# Substitutions in an antibody Fv directed at a toluene-4-monooxygenase system B family protein

The site on this bacterial toluene-4-monooxygenase system B family protein poses a mixed chemical problem. Much of it is loop, where acidic side chains and exposed backbone lie beside prolines and other nonpolar residues, so an antibody must supply polar partners and hydrophobic cover within a small area. Nothing here is measured in a laboratory: every structure and every effect comes from computational prediction.

Target sequence: MPINALFIGDIVTQLVFVLDTDTIAEVAGKIAEHAVGIRVARRDAPMVVYFNGEPLPMSETVAGAGIQPLQCLTVRYAE

Starting Fv: VH: EVKLHQSGAELVNPGASVKISCKAPGYIFIGNKMEWVKQRPGHGLEWIGEIHLVYGTTNYNEKFKDKATFTADTSSNTAYMQLSSLTSDDSAVYYCAKSWFKYWGQGTTVTVSS VL: DIELTQSPSSMYASLGERVTITCKASQDIGLDFNWFQQKPGKSPKTLIYHADRLVDGVPSRFSGSGSGQDYSLIISSLEFEDMGIYYCLQYSPKPNTFGGGTKLELK

Predicted complex (target, then binder):
Amino acid sequence: MPINALFIGDIVTQLVFVLDTDTIAEVAGKIAEHAVGIRVARRDAPMVVYFNGEPLPMSETVAGAGIQPLQCLTVRYAE
Amino acid sequence: EVKLHQSGAELVNPGASVKISCKAPGYIFIGNKMEWVKQRPGHGLEWIGEIHLVYGTTNYNEKFKDKATFTADTSSNTAYMQLSSLTSDDSAVYYCAKSWFKYWGQGTTVTVSS
Amino acid sequence: DIELTQSPSSMYASLGERVTITCKASQDIGLDFNWFQQKPGKSPKTLIYHADRLVDGVPSRFSGSGSGQDYSLIISSLEFEDMGIYYCLQYSPKPNTFGGGTKLELK
Repeated sequence: MPINALFIGDIVTQLVFVLDTDTIAEVAGKIAEHAVGIRVARRDAPMVVYFNGEPLPMSETVAGAGIQPLQCLTVRYAE
Repeated sequence: EVKLHQSGAELVNPGASVKISCKAPGYIFIGNKMEWVKQRPGHGLEWIGEIHLVYGTTNYNEKFKDKATFTADTSSNTAYMQLSSLTSDDSAVYYCAKSWFKYWGQGTTVTVSS
Repeated sequence: DIELTQSPSSMYASLGERVTITCKASQDIGLDFNWFQQKPGKSPKTLIYHADRLVDGVPSRFSGSGSGQDYSLIISSLEFEDMGIYYCLQYSPKPNTFGGGTKLELK
């Protein structure tokens, strides 16, 4: 499914494709691919994924979190 | 305080089955899974398992896979737990929870009579 | 399975006192960790989720911290309404597991 993604520190949102079986950790990695090392500096820190302002468990799935196509996710480094 | 609504207390005979319901309000909740928890005096809290309210997929704690059966009605945002072959060890308060335990139900007391 | 060991199992504290309750995990876990309160005859009420986030409507005197194996719930200034039993829980990895509880009573 397509999602609207913003990595905090980026100047643009991206359309990122994810599977409903992807974990939130895998989604964070896919979003980071489009931003980190390009427009956002790489950091040695864990990431947190937010949906509607709420942090999502990293081991949860896209389906388990209730994410629907074209909804917005934000990712930031935890520090 | 936001609470999930559970069905009322049950007094049941040994060997019978019971079905408990848990309804989430129509508000926007993150997470599509309903969790089930058992609480007995002196035994703490035990996770029974979870069900996805849309897909109906389940994940049971191994301890309860032969005791509990989960179903869901997506249109009413309601989950059900059936407990089978009841014994005195099944007498407990049962809770539902949602959004990774951010929200809890009020509890359903099951008493297995003699 | 992850074992969560709470300390202390019970305690007495005075009004206005700073209270700290700890929870130790048997191995490293992440931030998928909550604190909840349960009063006698009542259902659980979550206070802290995602290790350190305060649930809306919970007083700001409650805070949470920790990651890895060591987690703390802090009540900065104890109030009468804070009496009850406090539990930790983790929800990653499966199975989800709970601490044994900490009973907090007024001195």

Residues are numbered sequentially along each chain, not by an antibody convention. Each design is made from, and compared with, the best so far, called the working design.

## 1. Heavy-chain Gly31→Phe and His52→Tyr

Gly31 in CDR-H1 makes a backbone hydrogen bond with target Ala65, and His52 in CDR-H2 bonds to the backbone of target Ala63. Once both substitutions are made, the predicted interaction is undermined. Tyr52 bonds to target Glu60, but Phe31 only grazes target Glu54. Both original bonds disappear, as does that from heavy-chain Asn32 to target Gly64, suggesting that the added bulk displaces CDR-H1.

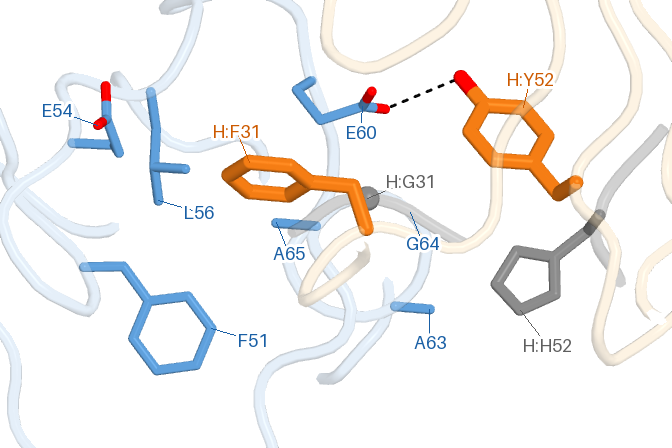
Heavy-chain Gly31→Phe and His52→Tyr near target Glu54, Glu60 and Ala63 to Ala65, with old side chains gray, new ones orange and target residues blue. Throughout, dashed lines are the polar contacts of just the one model drawn; the discussion ignores those that don't recur across predictions.

## 2. Light-chain Asp32→Pro and Tyr91→Phe

Asp32 in CDR-L1 and Tyr91 in CDR-L3 both rest against target Pro57. Relative to the working design, predicted binding deteriorates sharply. The variant cannot be placed reliably on the target, so contacts offer no explanation. Proline may distort CDR-L1, but its effect is not isolated.

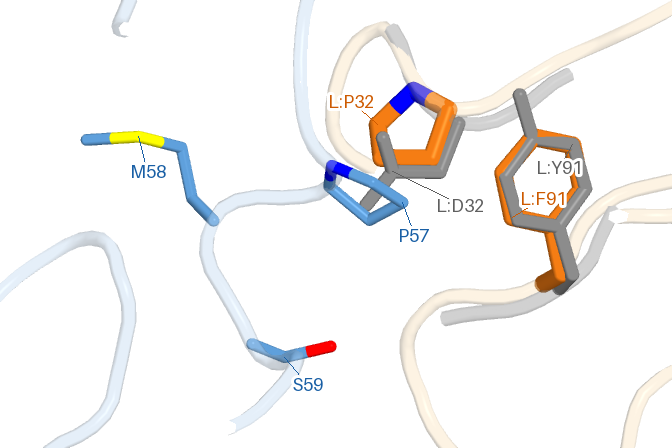
Light-chain Asp32→Pro and Tyr91→Phe, laid onto the earlier pose beside target Pro57, Met58 and Ser59.

## 3. Heavy-chain His52→Asp and light-chain Arg53→Phe

His52 bonds to the target Ala63 backbone, while Arg53 in CDR-L2 bonds to the target Gly53 backbone and lies against target Pro55. In this variant, the modelled interaction is strengthened, and it becomes the working design. Phe53 covers target Tyr50 and Pro55, a nonpolar patch that plausibly suits a ring. Asp52 makes little contact, but heavy-chain Asn32 takes over the Ala63 bond. Either substitution could be responsible.

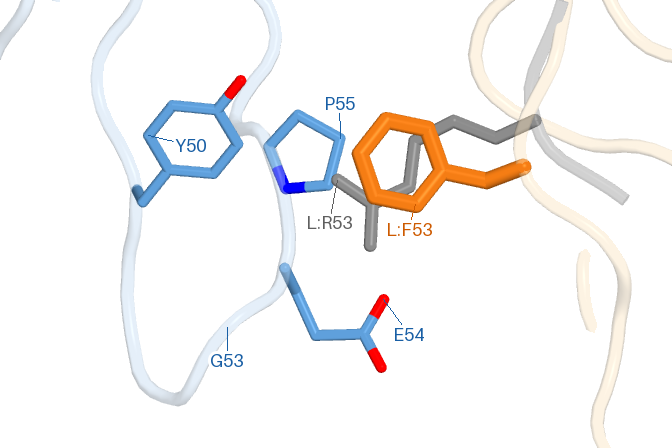
Light-chain Arg53→Phe with target Tyr50, Gly53, Glu54 and Pro55.

## 4. Heavy-chain Ser99→Gln

Ser99 in CDR-H3 has no persistent contact with the target. Ser99→Gln is expected to improve binding and is carried forward. Gln99 only brushes target Glu54, and heavy-chain Ile30 loses contact with target Leu56. The longer amide may offer the carboxylate a polar neighbor, though the contacts do not clearly explain the gain.

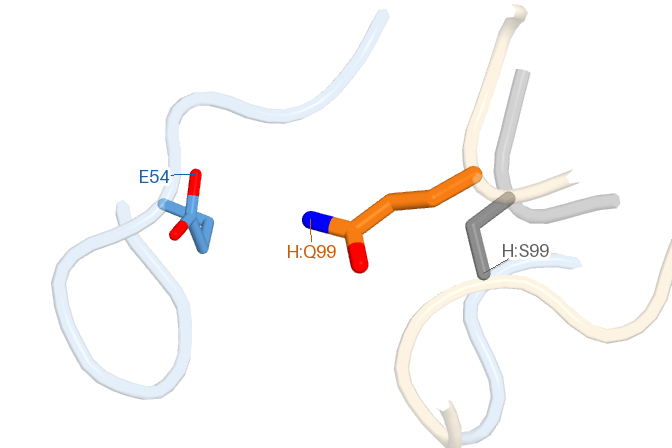
Heavy-chain Ser99→Gln beside target Glu54.

## 5. Light-chain Tyr49→Arg, Phe53→His and Tyr91→Phe

Framework Tyr49 bonds to target Glu54 and lies against Pro55, Phe53 covers target Tyr50 and Pro55, and Tyr91 meets target Pro57. With these substitutions made, the predicted interaction is undermined. Arg49 forms a salt bridge with Glu54 but leaves Pro55, His53 loses Tyr50, and Phe91 keeps Pro57. The new charge pair apparently cannot repay the lost nonpolar contact.

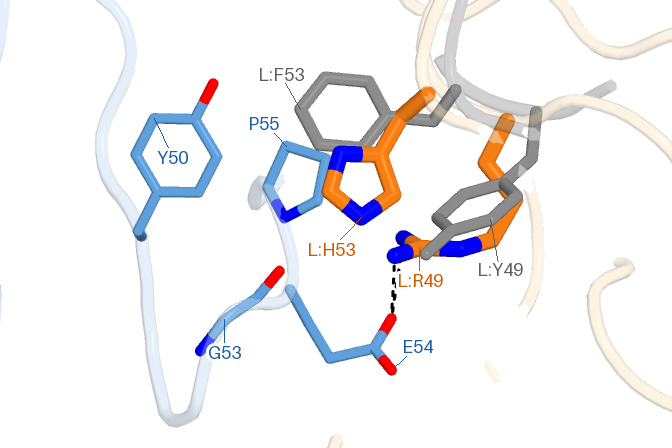
Light-chain Tyr49→Arg and Phe53→His with target Tyr50, Glu54 and Pro55.

## 6. Heavy-chain Ile30→Val

Ile30 in CDR-H1 sits against target Phe51 and Glu54. Predicted binding persists essentially unchanged, and the working design keeps isoleucine. Val30 reaches the same residues, so the extra carbon seems dispensable. Heavy-chain Gln99 gains a hydrogen bond to Glu54 without evident benefit.

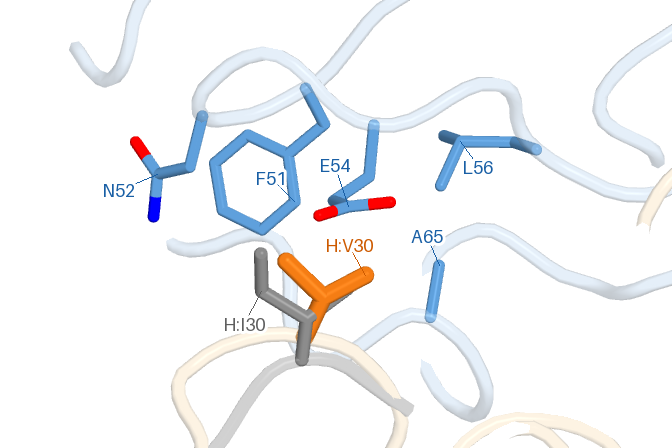
Heavy-chain Ile30→Val near target Phe51, Asn52 and Glu54.

## 7. Heavy-chain Ile28→Thr with light-chain Tyr91→Leu and Pro93→Ala

Tyr91 contacts target Pro57, whereas Ile28 and Pro93 have no lasting target contact. In this variant, the modelled interaction is strengthened, and all three substitutions enter the working design.

Thr28 and Ala93 stay clear of the target. Leu91 keeps Pro57 and bonds through its backbone to target Ser59, which light-chain Ser92 releases. Light-chain Asp32 gains a bond to the target Met58 backbone, light-chain Leu31 reaches target Pro46, and heavy-chain Ile30 reaches target Asn52. A smaller, more flexible CDR-L3 may let the light chain settle closer, but no single substitution can be credited.

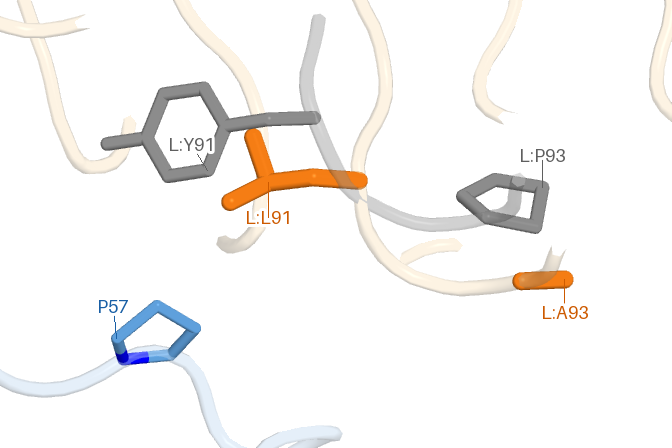
Light-chain Tyr91→Leu and Pro93→Ala near target Pro57.

## 8. Heavy-chain Lys33→Arg and light-chain Asp32→Tyr

Lys33 in CDR-H1 forms a salt bridge with target Glu60. Asp32 now lies against target Pro57 and Met58, bonding to the Met58 and Ser59 backbone and the Ser59 side chain. The pair is expected to weaken binding greatly. Arg33 preserves the salt bridge, whereas Tyr32 keeps the packing but none of the hydrogen bonds, making it the likelier cause.

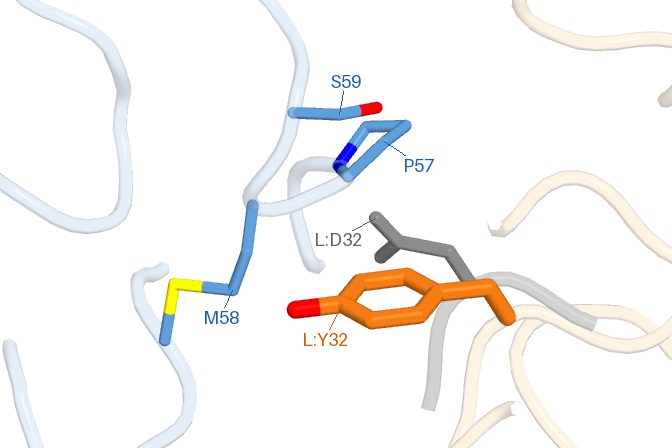
Light-chain Asp32→Tyr with target Pro57, Met58 and Ser59.

## 9. Heavy-chain Gly31→Tyr with light-chain Leu31→Asp and Phe53→Leu

Gly31 bonds to the target Ala65 backbone, Leu31 touches target Pro46, and Phe53 covers target Tyr50 and Pro55. Once these substitutions are made, the predicted interaction is severely undermined. Tyr31 leans on Ala65 without the bond, Asp31 leaves the target, and Leu53 loses Tyr50. The losses cannot be apportioned, but as in design 1, a ring replacing the glycine seems to obstruct close backbone approach.

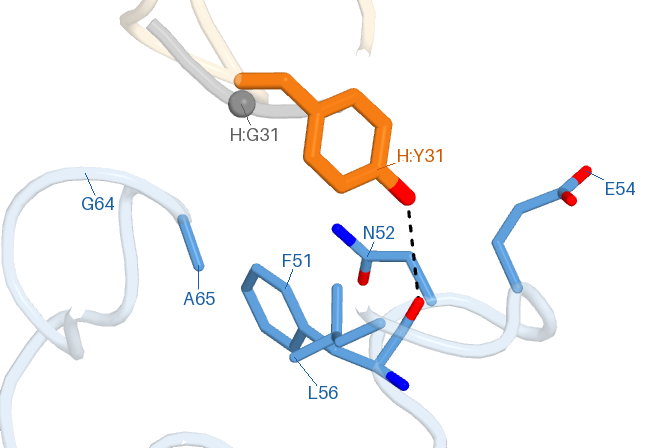
Heavy-chain Gly31→Tyr near target Phe51, Gly64 and Ala65.

## 10. Light-chain Leu31→Ile and Tyr49→Arg

Leu31 touches target Pro46, and Tyr49 engages target Glu54 and Pro55. Relative to the working design, predicted binding deteriorates. Ile31 retains Pro46, while Arg49 again pairs with Glu54 and abandons Pro55. Light-chain His50 gains contacts with target Leu56 and Pro57, but light-chain Leu91 loses Pro57. Tyrosine probably fits better because it serves both the acid and the proline.

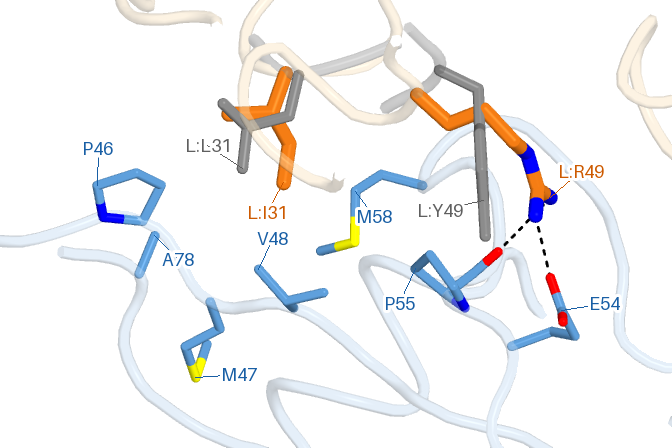
Light-chain Leu31→Ile and Tyr49→Arg with target Pro46, Glu54 and Pro55.

## 11. Heavy-chain Lys33→Asn and Gln99→Tyr

Lys33 pairs with target Glu60, and Gln99 skims target Glu54. In this variant, the modelled interaction is greatly weakened. Asn33 offers Glu60 only a neutral hydrogen bond, and Tyr99 finds no stable partner. Loss of the positive charge is a plausible cause, although removing Gln99 may also contribute.

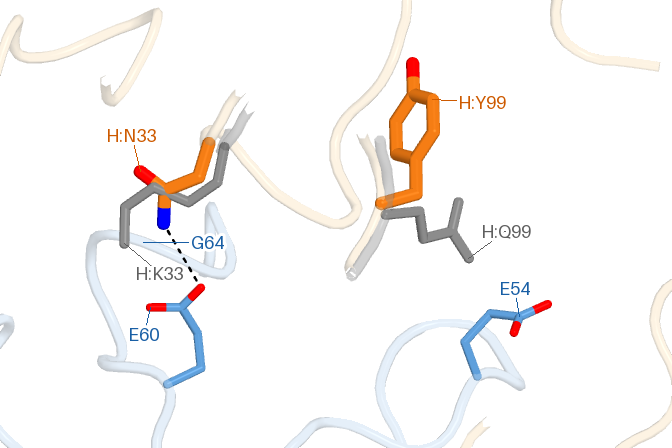
Heavy-chain Lys33→Asn and Gln99→Tyr near target Glu54, Glu60 and Gly64.

## 12. Heavy-chain Tyr55→Asn

Tyr55 in CDR-H2 rests on target Ala63. Tyr55→Asn is expected to leave binding about as it is, and it is not adopted. Asn55 no longer holds a target contact, which suggests that the ring contributes little.

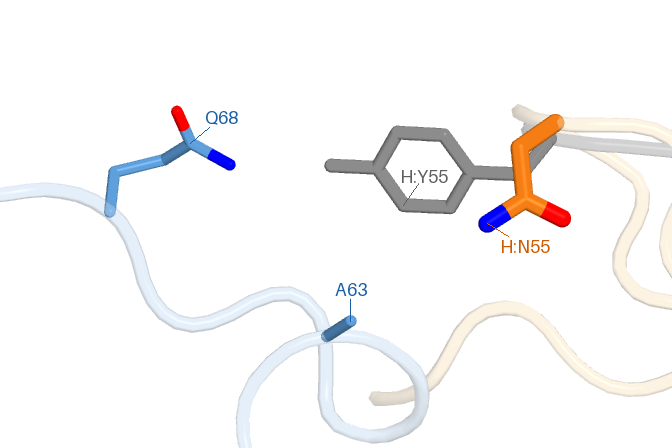
Heavy-chain Tyr55→Asn near target Ala63 and Gln68.

## 13. Heavy-chain Asn32→Thr and light-chain Leu91→Phe

Asn32 bonds to the backbone of target Ala63 and Gly64, while Leu91 engages target Pro57 and Ser59. With both replaced, the predicted interaction is undermined. Thr32 bonds to Gly64 but misses Ala63, perhaps because it is shorter. Phe91 keeps the leucine's contacts, yet neighboring light-chain residues lose target Pro46 and packing on Met58, so either substitution may be at fault.

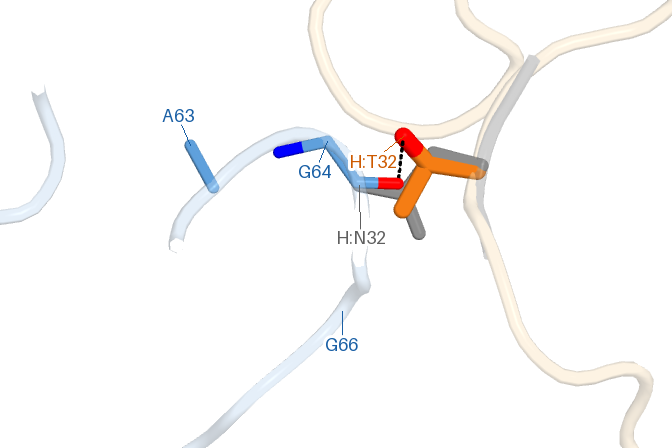
Heavy-chain Asn32→Thr with target Ala63, Gly64 and Gly66.

## 14. Heavy-chain Asn32→Tyr and light-chain Asp32→Gln

Asn32 bonds to target Ala63 and Gly64, and Asp32 to target Met58 and Ser59. Against the working design, predicted binding deteriorates steeply. Tyr32 keeps the Gly64 backbone bond and touches target Gly66 but loses Ala63. Gln32 retains Met58 but loses Ser59. Both sites appear to suit the reach of their original short polar side chains.

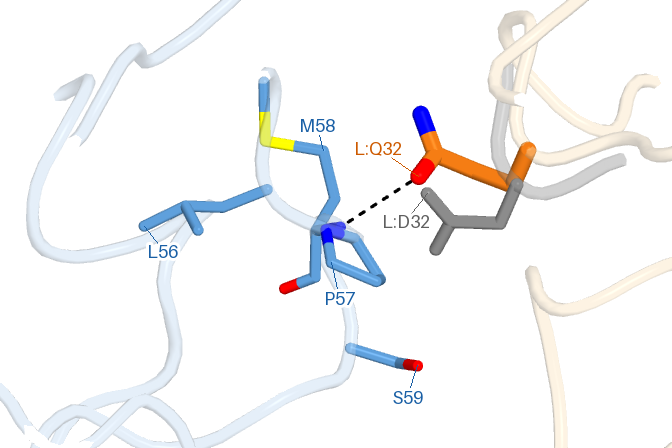
Light-chain Asp32→Gln with target Pro57, Met58 and Ser59.

## 15. Heavy-chain Tyr55→Phe

Tyr55 lies against target Ala63. In the Tyr55→Phe variant, the modelled interaction is preserved, and the working design stands. Phe55 makes the same contact, so the hydroxyl appears unnecessary, consistent with the tolerance of asparagine here.

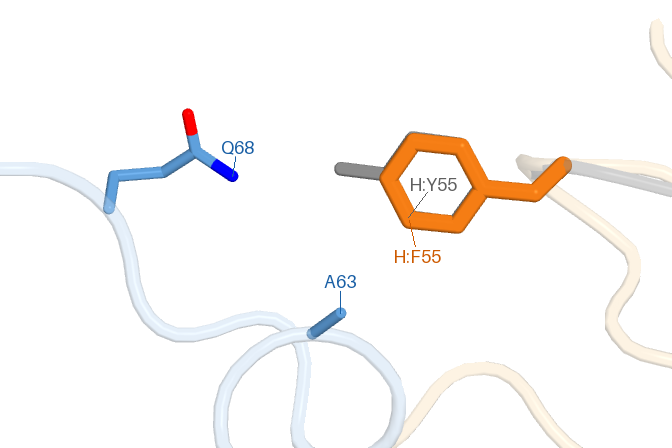
Heavy-chain Tyr55→Phe near target Ala63 and Gln68.

## 16. Light-chain Asp32→Tyr

Asp32 touches target Pro57 and hydrogen bonds to target Met58 and Ser59. Asp32→Tyr alone is expected to weaken binding greatly. Tyr32 lies on Pro57 and Met58 without those bonds, light-chain Leu91 loses Pro57 and Ser59, and light-chain Leu31 loses target Pro46. A compact carboxylate probably anchors this loop in a way the ring cannot, and this substitution could by itself account for design 8.

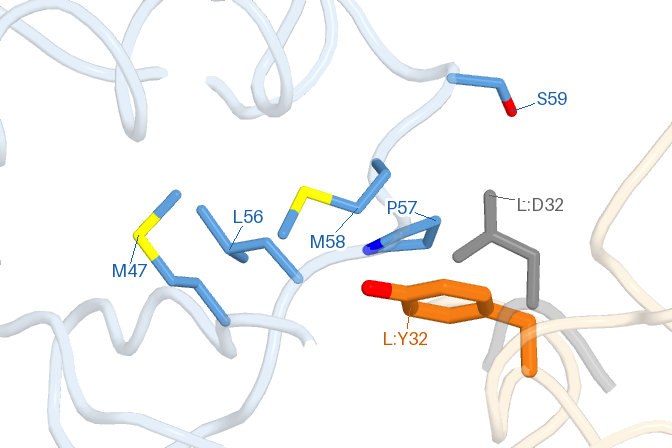
Light-chain Asp32→Tyr with target Leu56, Pro57, Met58 and Ser59.

## The final design and what the target favors

Design 7 is the best overall, with a confidently modelled interface and predicted binding far better than at the start. It carries heavy-chain Ile28→Thr, His52→Asp and Ser99→Gln, and light-chain Arg53→Phe, Tyr91→Leu and Pro93→Ala.

Final Fv: VH: EVKLHQSGAELVNPGASVKISCKAPGYTFIGNKMEWVKQRPGHGLEWIGEIDLVYGTTNYNEKFKDKATFTADTSSNTAYMQLSSLTSDDSAVYYCAKQWFKYWGQGTTVTVSS VL: DIELTQSPSSMYASLGERVTITCKASQDIGLDFNWFQQKPGKSPKTLIYHADFLVDGVPSRFSGSGSGQDYSLIISSLEFEDMGIYYCLQLSAKPNTFGGGTKLELK

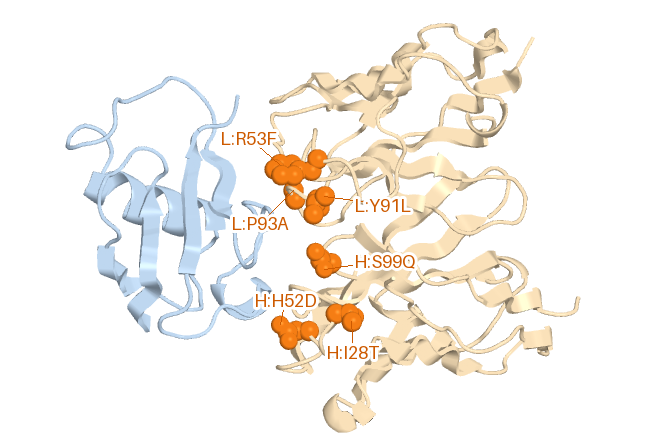
The final complex, with the target pale blue, the Fv pale orange and side chains that differ from the start as orange spheres.

On the light chain, the predictions most clearly favor Asp32, a short hydrogen-bond acceptor for target Met58 and Ser59. With less direct evidence, they favor Tyr49 across target Glu54 and Pro55, Phe53 over target Tyr50 and Pro55, leucine at 91 against target Pro57, and an aliphatic residue at 31 beside target Pro46.

On the heavy chain, they favor Gly31 and Asn32 along the backbone of target Ala63 to Ala65, a positive charge at 33 for target Glu60, and glutamine over serine at 99. Trp100, which spans target Leu56, Pro57, Glu60 and Ala65, and Lys102, which pairs with target Glu54, also carry the modelled interface but are never varied. Position 30 accepts valine, and position 55 is permissive.

The predictions disfavor tyrosine at light-chain 32 and, in combined substitutions, rings at heavy-chain 31 and 32 and arginine at light-chain 49. Broadly, they favor small residues where the target exposes its backbone and nonpolar cover where it exposes its prolines.